# Antibody replacements against a DUF2924 domain-containing protein

The target was a DUF2924 domain-containing protein from a Planctomycetota bacterium, possibly just one domain of it, and the binder was an antibody Fv. All structures and binding outcomes here were computed, not measured.

Target sequence: MATKKKSAGKRGRPTALTPGQVLERTFKGKALKLKVTEDGFVLDRKSYKSLTAAAKAATGYASISGTRFWMGNDAQGGAA

Starting design: VH: EVKLHQSGAELVNPGASVKISCKAPGYTFKKHYIEWVKQRPGHGLEWIGEILPSRGLTNYNEKFKDKATFTADTSSNTAYMQLSSLTSDDSAVYYCAKSPDMYWGQGTTVTVSS VL: DIELTQSPSSMYASLGERVTITCKASQDVANFVNWFQQKPGKSPKTLIYHASKLADGVPSRFSGSGSGQDYSLIISSLEFEDMGIYYCLQSLFVDQTFGGGTKLELK

Predicted starting complex, target first:
């Protein structure tokens, strides 16, 4: 069975993030606010299980690095 | 202050493989990607890919996915890049760097003999 | 398939001159741009990360600016030690991309 390599972590969020934290970004002139929750992330009232899923939804980019997008170059810890 | 130390220069035959090491502080191995970069003379910098050693996560530039393989040994805080099926186009200086602020290793020169 | 186009590819400048090097991305890279300096025979040295943050130990005459697709590295007053090749890098996408480089030579 072939599977795509995904984040190996079983934890819901990267260790640098706490529930209730809000991450802000600007993309194409629009402000984006991502809320960290116990079980994932909320963007525009929709839930996502990973930073990459939220980033894909926010930007439309298929190949985006969600960790780099939401946490900047400062965050190389575990993927969501 | 992060210091990355790479293995020494390699002179290799065409078709062989080479394995370059990059030793980093344990702090880096727990929290940061190690980036791998190629520089041929006169050709600028090319991103080969990255590894997050603590979790074994790798991302490869599509151009290098059949050329380079990343591994890491967390007990020695050392990342490795193996280059396979070497040709003259693989002769270059190879760098490792700590993401995101990109502290660079000193470089490893690989020369593929003719 | 992100391309970074640096301009100029090479230039001459005088000591004390304000130098601007540009990096244009083929798509919005949301400030995920780093700038590096490389002197002959040396490893690259990070100058700027995340478009505008000055790396530790880098002189304050270096600065970065830009957003969206358009980014600049600025040297406010050129020093002799600033000769070398400058590269930009985008890190927003999984496949990171360097610009082609800008060679800066003293006039």
């Amino acid at each position: 069975m072939a599977t795509k390599k995904k984040s190996a972590g079983k934890r819901g969020r990267p260790t640098a993030l706490t529930p209730g934290q809000v991450l802000e970004r600007t993309f194409k002139g629009k402000a984006l606010k991502l809320k960290v929750t116990e079980d994932g992330f909320v963007l525009d009232r929709k839930s996502y299980k990973s930073l990459t899923a939220a980033a894909k939804a926010a930007t439309g980019y298929a190949s985006i690095s969600g960790t780099r997008f939401w946490m900047g170059n400062d965050a190389q810890g575990g993927a969501a | 202050e992060v210091k990355l130390h790479q293995s020494g220069a390699e002179l290799v035959n065409p078709g062989a493989s080479v394995k370059i090491s990059c030793k980093a502080p344990g702090y880096t191995f727990k929290k940061h990607y190690i980036e791998w970069v190629k520089q041929r003379p006169g050709h600028g910098l090319e991103w080969i890919g990255e590894i997050l050693p603590s979790r074994g996560l790798t991302n490869y530039n599509e151009k290098f996915k059949d050329k380079a393989t990343f591994t890491a040994d967390t007990s020695s805080n050392t990342a490795y890049m193996q280059l396979s099926s070497l040709t003259s186009d693989d002769s270059a200086v190879y760098y490792c760097a700590k993401s995101p602020d990109m502290y660079w290793g000193q470089g490893t020169t690989v020369t593929v003999s003719s | 398939d992100i391309e970074l186009t640096q301009s100029p590819s090479s230039m001459y400048a005088s000591l004390g001159e304000r130098v601007t090097i540009t990096c244009k991305a083929s798509q919005d890279v949301a400030n995920f741009v780093n700038w590096f300096q490389q002197k002959p025979g040396k490893s690259p040295k990070t100058l700027i990360y995340h478009a505008s943050k000055l790396a530790d130990g880098v002189p304050s005459r270096f600065s970065g600016s830009g957003s969206g697709q358009d980014y600049s590295l600025i040297i406010s007053s050129l020093e002799f030690e600033d000769m070398g090749i400058y590269y930009c890098l985008q890190s927003l996408f999984v496949d990171q991309t360097f610009g082609g480089g800008t060679k800066l030579e003293l006039k």

Numbering is sequential along each chain. The site centred on the target's helical R68 and F69 and the loop from Y61 to S65. Light-chain CDR-L3 ran along that loop, while heavy-chain E50 formed a salt bridge with R68.

## Round 1: heavy-chain P53Q + light-chain Q96I

With P53Q + Q96I, the binder was predicted to bind far more readily, and both were carried forward. Heavy-chain position 53 made no steady contact either way. Light-chain I96 packed against target R68 as glutamine had, but the pose shifted and heavy-chain E35 gained a salt bridge to that arginine. Isoleucine may suit the arginine's aliphatic stem, though neither replacement was tested alone.

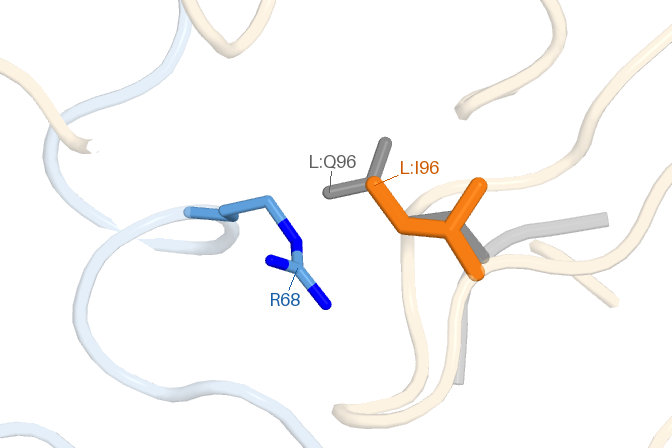
Light-chain Q96I beside target R68, with the old side chain gray, the new one orange and target residues blue. Here and below, any dashes link polar atoms that lie close in one sampled model; the text counts only contacts that most of the models share.

## Round 2: light-chain D28Y + V94Q

The predicted grip of the D28Y + V94Q variant loosened, and it was dropped. In CDR-L1, Y28 added packing on target F27 and a hydrogen bond to the K28 backbone. In CDR-L3, Q94 kept valine's backbone bonds to target S63 and R68 but lost its packing on S65. The added contacts did not translate into a better design.

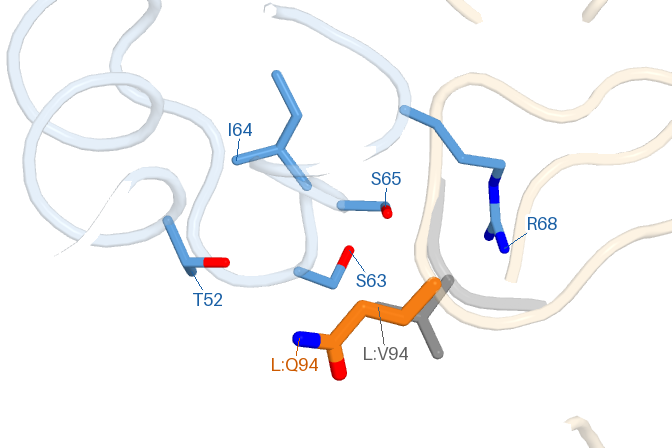
Light-chain V94Q near target S63, S65 and R68.

## Round 3: light-chain F32M + L92I

Modeled next was F32M + L92I, which appeared to enhance binding and became the best design so far. M32 still packed against target R68 and F69. I92 kept leucine's contacts with target Y61, I64 and F69 and its backbone bond to S65. With the partners unchanged and the pose shifted, a better fit to this largely hydrophobic patch is plausible.

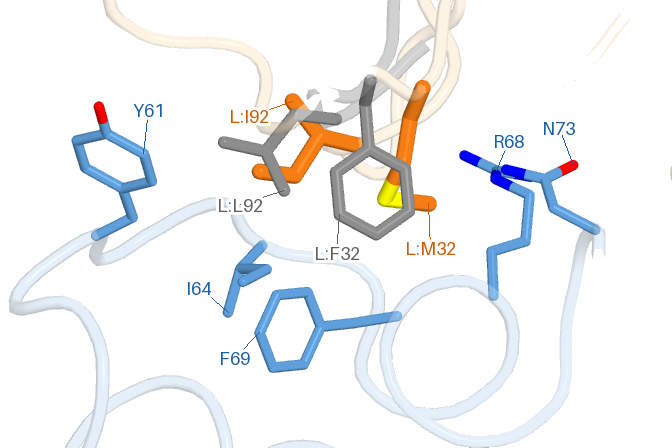
Light-chain L92I and F32M with target Y61, I64, R68 and F69.

## Round 4: heavy-chain R55N + light-chain M32F + I96Q

Given R55N + M32F + I96Q, the binder was expected to bind far less readily, so none was kept. In CDR-H2, N55 lost arginine's hydrogen bond to the target K10 backbone. Both light-chain reversions still packed on target R68, but its salt bridge with heavy-chain E35 disappeared. The blame could not be divided among the three.

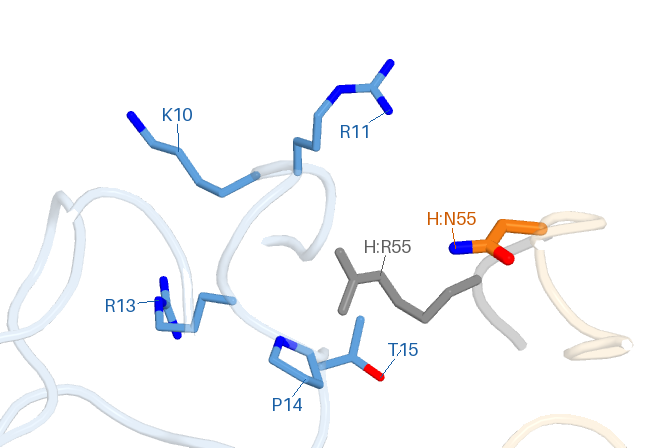
Heavy-chain R55N near target K10, R11 and P14.

## Round 5: heavy-chain D101N + light-chain D28N

The computed grip of D101N + D28N weakened, and the pair was discarded. Heavy-chain position 101 had no steady contact before or after. Light-chain N28 kept its contacts with target K28 and Y61 and added F27. As with tyrosine, losing a negative charge near that lysine may have mattered.

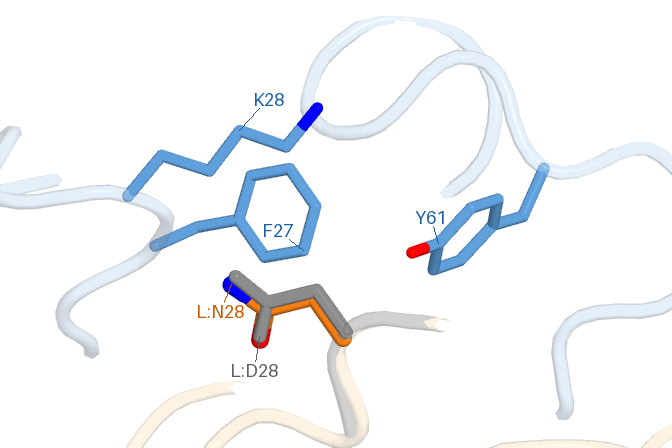
Light-chain D28N with target F27, K28 and Y61.

## Round 6: heavy-chain T28L + light-chain M32Q

In the model, T28L + M32Q impaired binding and was set aside. Heavy-chain position 28 made no steady contact with either side chain. Light-chain Q32 traded methionine's packing on target R68 and F69 for a hydrogen bond to the R68 backbone. A polar amide was probably a poor substitute beside the aromatic ring.

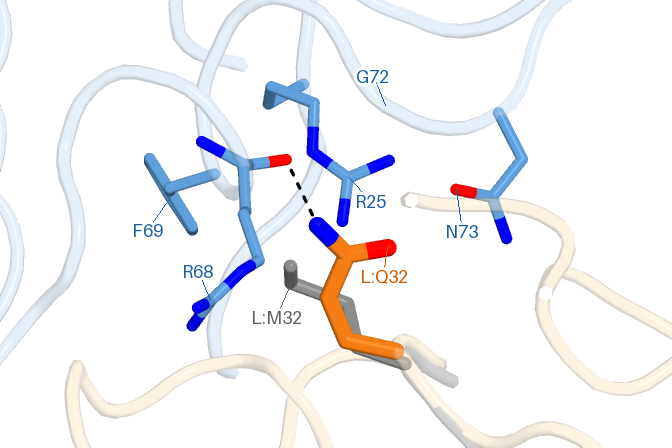
Light-chain M32Q beside target R68 and F69.

## Round 7: heavy-chain D101T + light-chain V94Q

Carrying D101T + V94Q, the binder was predicted to bind about as before, and the best design so far stood. Heavy-chain T101 only grazed target N73, while light-chain Q94 again kept the backbone bonds and lost the S65 packing. The heavy-chain E35 salt bridge to R68 also went, so it was apparently not indispensable.

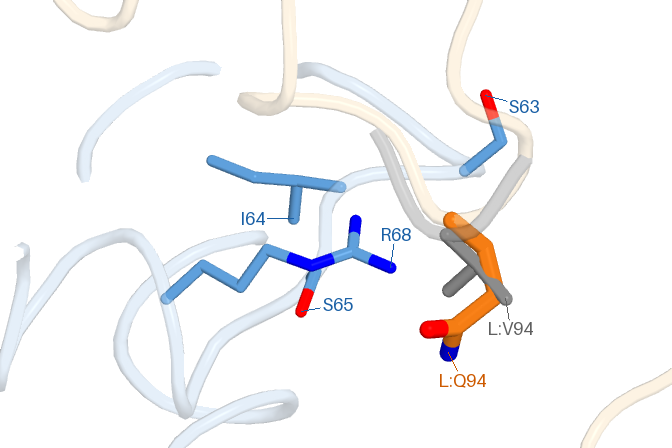
Light-chain V94Q alongside target S63, I64, S65 and R68.

## Round 8: light-chain V94W + I96Y

The modeled grip of V94W + I96Y loosened sharply, and neither was retained. W94 preserved valine's contacts with target S63, S65 and R68, and Y96 still packed on R68. The contacts do not explain the loss, though the shifted pose could reflect crowding by two large rings.

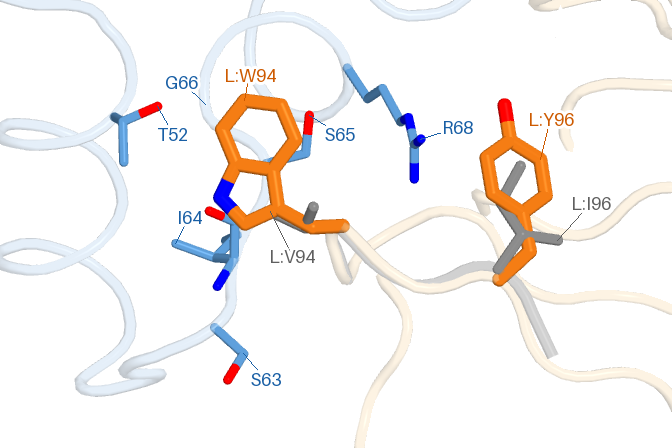
Light-chain V94W and I96Y near target S63, S65 and R68.

## Round 9: heavy-chain E50D + light-chain D56P + F93E

The combination E50D + D56P + F93E was computed to impair binding severely and was rejected. Heavy-chain D50 held target R68 and added a salt bridge to R11, while light-chain position 56 still had no steady contact. Light-chain E93 gained a salt bridge to target K6 but stopped packing on Y61. The new ion pairs may have been poor compensation for that nonpolar contact.

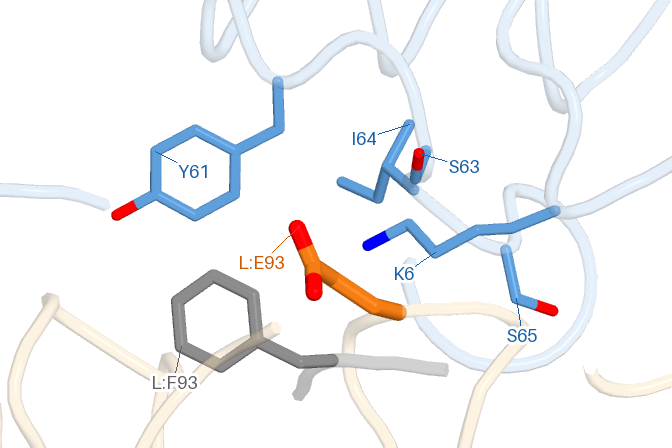
Light-chain F93E with target K6, Y61 and S63.

## Round 10: heavy-chain G56A + light-chain S91R

With G56A + S91R, the binder was expected to bind less readily, and the pair went no further. Heavy-chain position 56 formed no steady contact either way. Light-chain R91 kept serine's backbone bond to target R68, packed against it and hydrogen-bonded to N73. It also put a positive charge beside R68, a likely penalty on top of its bulk.

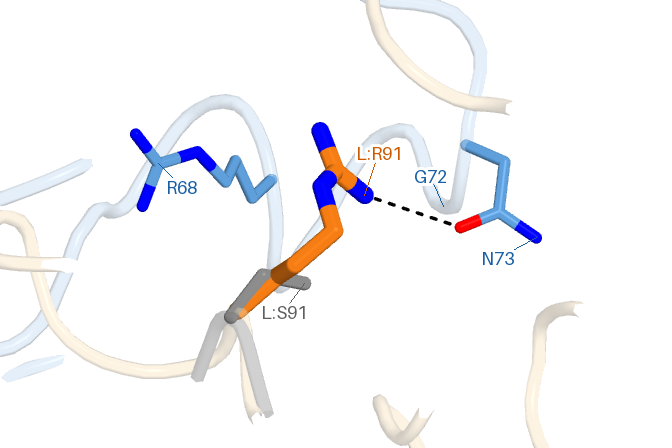
Light-chain S91R near target R68, G72 and N73.

## Round 11: heavy-chain H32Y + light-chain I92L + I96Q

The predicted hold of H32Y + I92L + I96Q slackened, and it was dropped. Heavy-chain position 32 had no steady contact before or after, and both light-chain reversions kept their partners. As the pose moved, however, heavy-chain E35 lost target R68 and light-chain M32 lost F69. The isoleucines may have helped seat their neighbours.

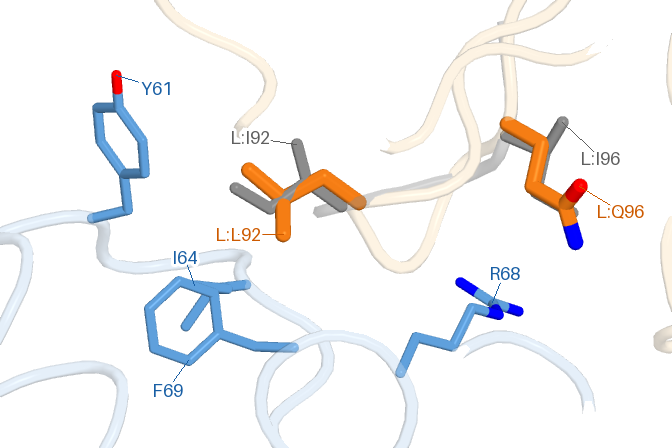
Light-chain I92L and I96Q with target Y61, I64, R68 and F69.

## Round 12: heavy-chain Y27T + D101G

Modeling Y27T + D101G left binding essentially unaffected, and neither was adopted. Neither original residue had a steady target contact, T27 made none, and G101 merely brushed target A75. Both positions seemed peripheral in this pose.

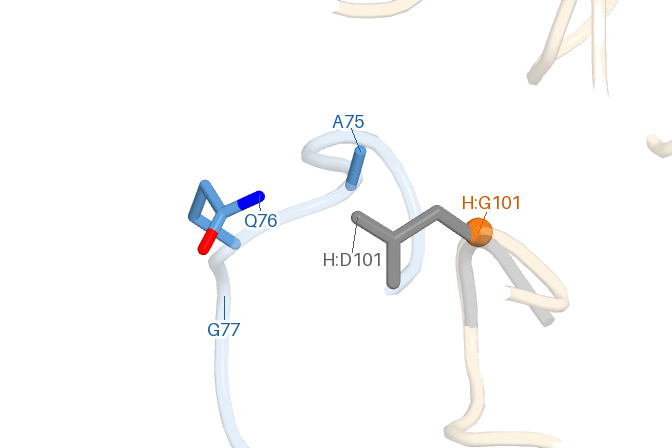
Heavy-chain D101G near target A75, Q76 and G77.

## Round 13: light-chain H50F + F93M + V94Q

Bearing H50F + F93M + V94Q, the binder was predicted to bind more readily and became the best design so far. In CDR-L2, F50 kept histidine's packing on target N73 and also reached R25. M93 retained phenylalanine's contacts with target Y61, S63 and R68, while Q94 again gave up S65.

The pose shifted, and heavy-chain Y27 and K31 bonded to the target's tail backbone at Q76, A79 and A80. Since V94Q had featured in earlier variants without a gain, the other two replacements were the likelier contributors.

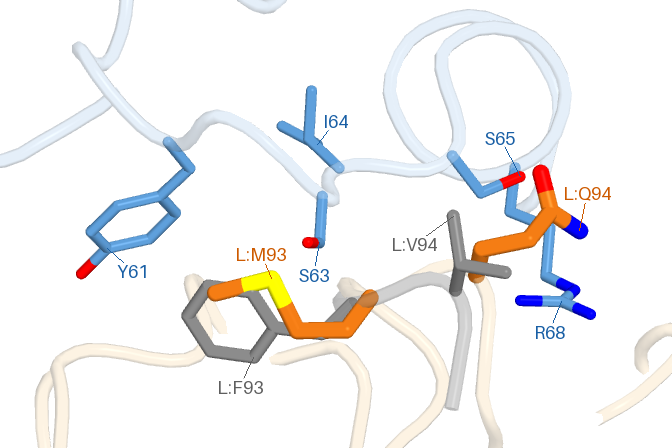
Light-chain F93M and V94Q with target Y61, S63, S65 and R68.

## Round 14: heavy-chain R55N + light-chain F50H + M93F

The computed grip of R55N + F50H + M93F loosened, so it was not kept. Heavy-chain R55 had packed on target P14 and A80, whereas asparagine reached only P14. Light-chain H50 hydrogen-bonded to target N73 but lost R25, and F93 kept methionine's partners. Several heavy-chain contacts with the tail also vanished, so Q94 apparently could not sustain them in this combination.

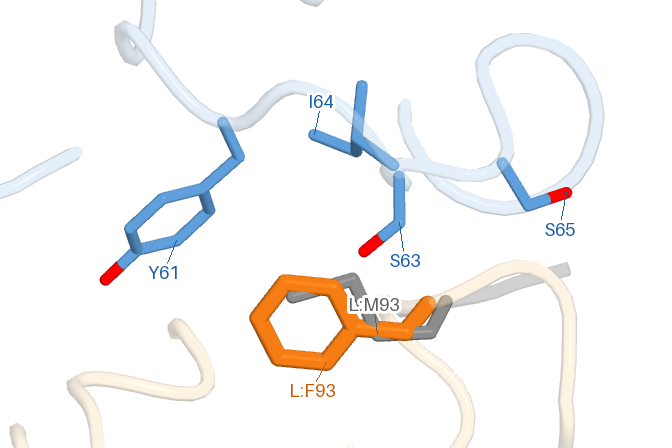
Light-chain M93F beside target Y61 and S63.

## Round 15: heavy-chain R55I + light-chain S91Q

The next model, R55I + S91Q, appeared to impair binding and was discarded. Like asparagine, heavy-chain I55 touched target P14 but not A80, suggesting that arginine's reach mattered. Light-chain Q91 kept the backbone bond to target R68 and added packing there, yet heavy-chain contacts with Q76, G78 and A80 were lost.

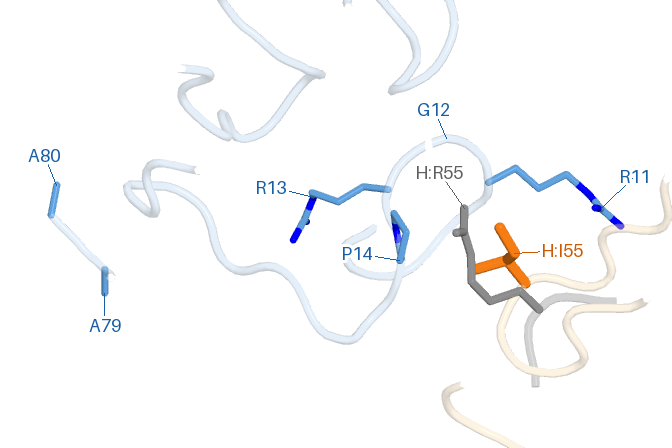
Heavy-chain R55I near target P14, A79 and A80.

## Round 16: heavy-chain H32I + light-chain Q94D

With H32I + Q94D, the binder was expected to bind less readily, and both were set aside. Heavy-chain H32 had packed on target Q76 and G78, but isoleucine made no steady contact, and neighbouring tail contacts fell away. Light-chain D94 preserved both backbone bonds, making the missing histidine the more visible suspect.

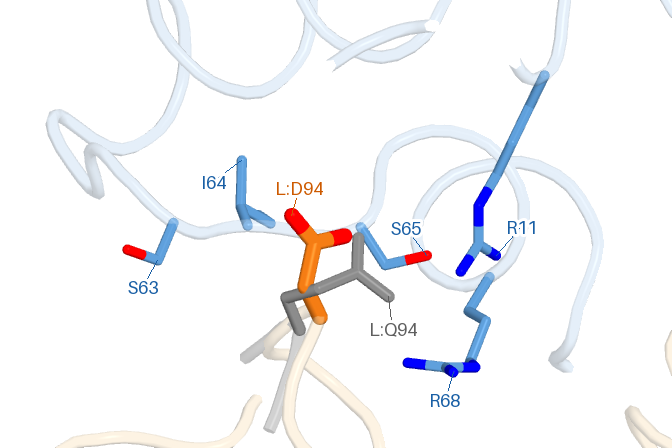
Light-chain Q94D with target S63, S65 and R68.

## Round 17: light-chain M32F + M93F

The modeled grip of M32F + M93F loosened greatly, and both methionines stayed. F32 packed on target F69 but no longer on R68, while F93 kept the same partners. Several heavy-chain tail contacts disappeared as the pose shifted. Flexible methionines probably fitted this surface better than rigid rings.

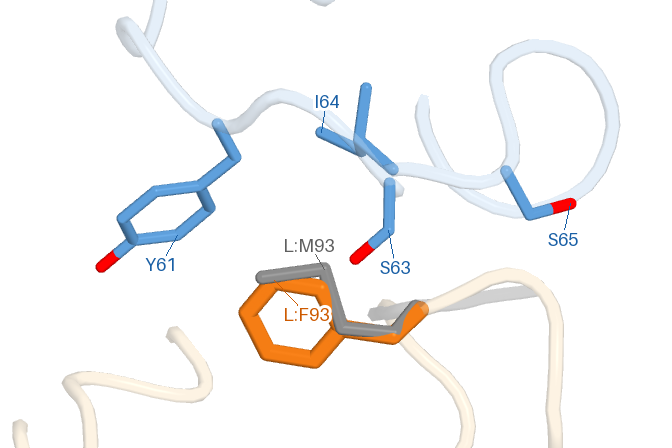
Light-chain M93F near target Y61, S63, I64 and S65.

## Round 18: light-chain F50H + S91D

In the prediction, F50H + S91D impaired binding and was not adopted. H50 lost target R25 and made only glancing contact with N73. D91 kept the backbone bond and packed on target R68, but formed no salt bridge despite its opposite charge. Heavy-chain bonds to the tail were lost again.

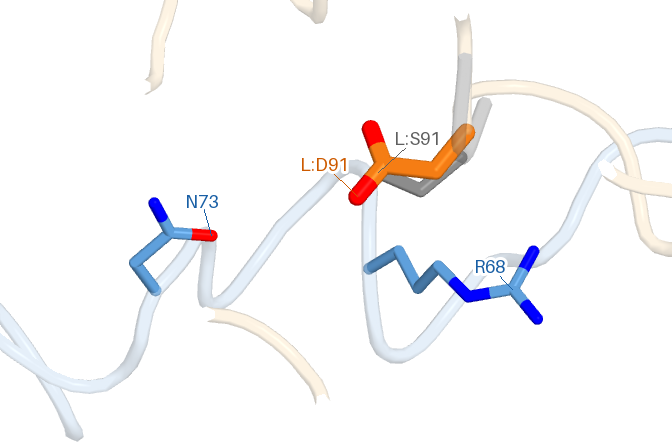
Light-chain S91D beside target R68 and N73.

## The final design

The best design overall came from round 13, with a confidently modeled interface and far better predicted binding than the start. It carried heavy-chain P53Q and light-chain F32M + H50F + L92I + F93M + V94Q + Q96I.

Final design: VH: EVKLHQSGAELVNPGASVKISCKAPGYTFKKHYIEWVKQRPGHGLEWIGEILQSRGLTNYNEKFKDKATFTADTSSNTAYMQLSSLTSDDSAVYYCAKSPDMYWGQGTTVTVSS VL: DIELTQSPSSMYASLGERVTITCKASQDVANMVNWFQQKPGKSPKTLIYFASKLADGVPSRFSGSGSGQDYSLIISSLEFEDMGIYYCLQSIMQDITFGGGTKLELK

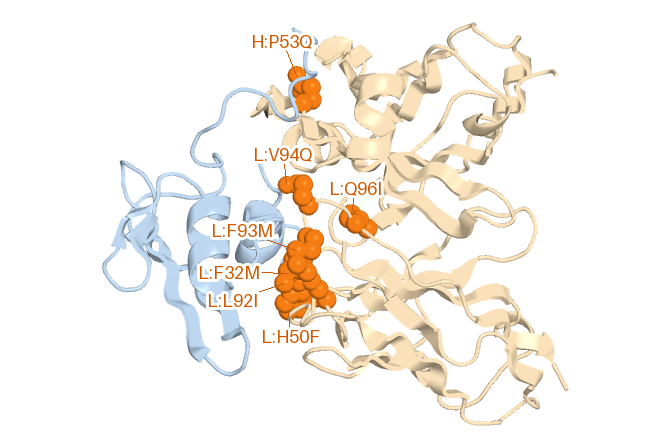
The final complex, with the target pale blue, the binder pale orange and side chains that differ from the start as orange spheres.

## What this target wants

The predictions favored enclosing target R68 with acidic heavy-chain E35 and E50, nonpolar light-chain M32 and I96, and backbone hydrogen bonds from CDR-L3. Against target Y61, I64 and F69, they favored aliphatic side chains: light-chain I92 and methionines at 32 and 93. Light-chain F50 suited target R25 and N73, and aspartate was preferred at light-chain 28, near K28. Heavy-chain K31, H32 and the long R55 held the target's tail. Light-chain 94 bonded through its backbone and accommodated valine or glutamine.

The predictions argued against rings at light-chain 32 and 96, glutamine at either position, and acid at 93. They also disfavored enlarging light-chain S91, whether with a positive, neutral or negative side chain. Extra contacts or salt bridges were no guarantee of improvement. Because replacements always came in groups, these preferences remain inferences from combinations.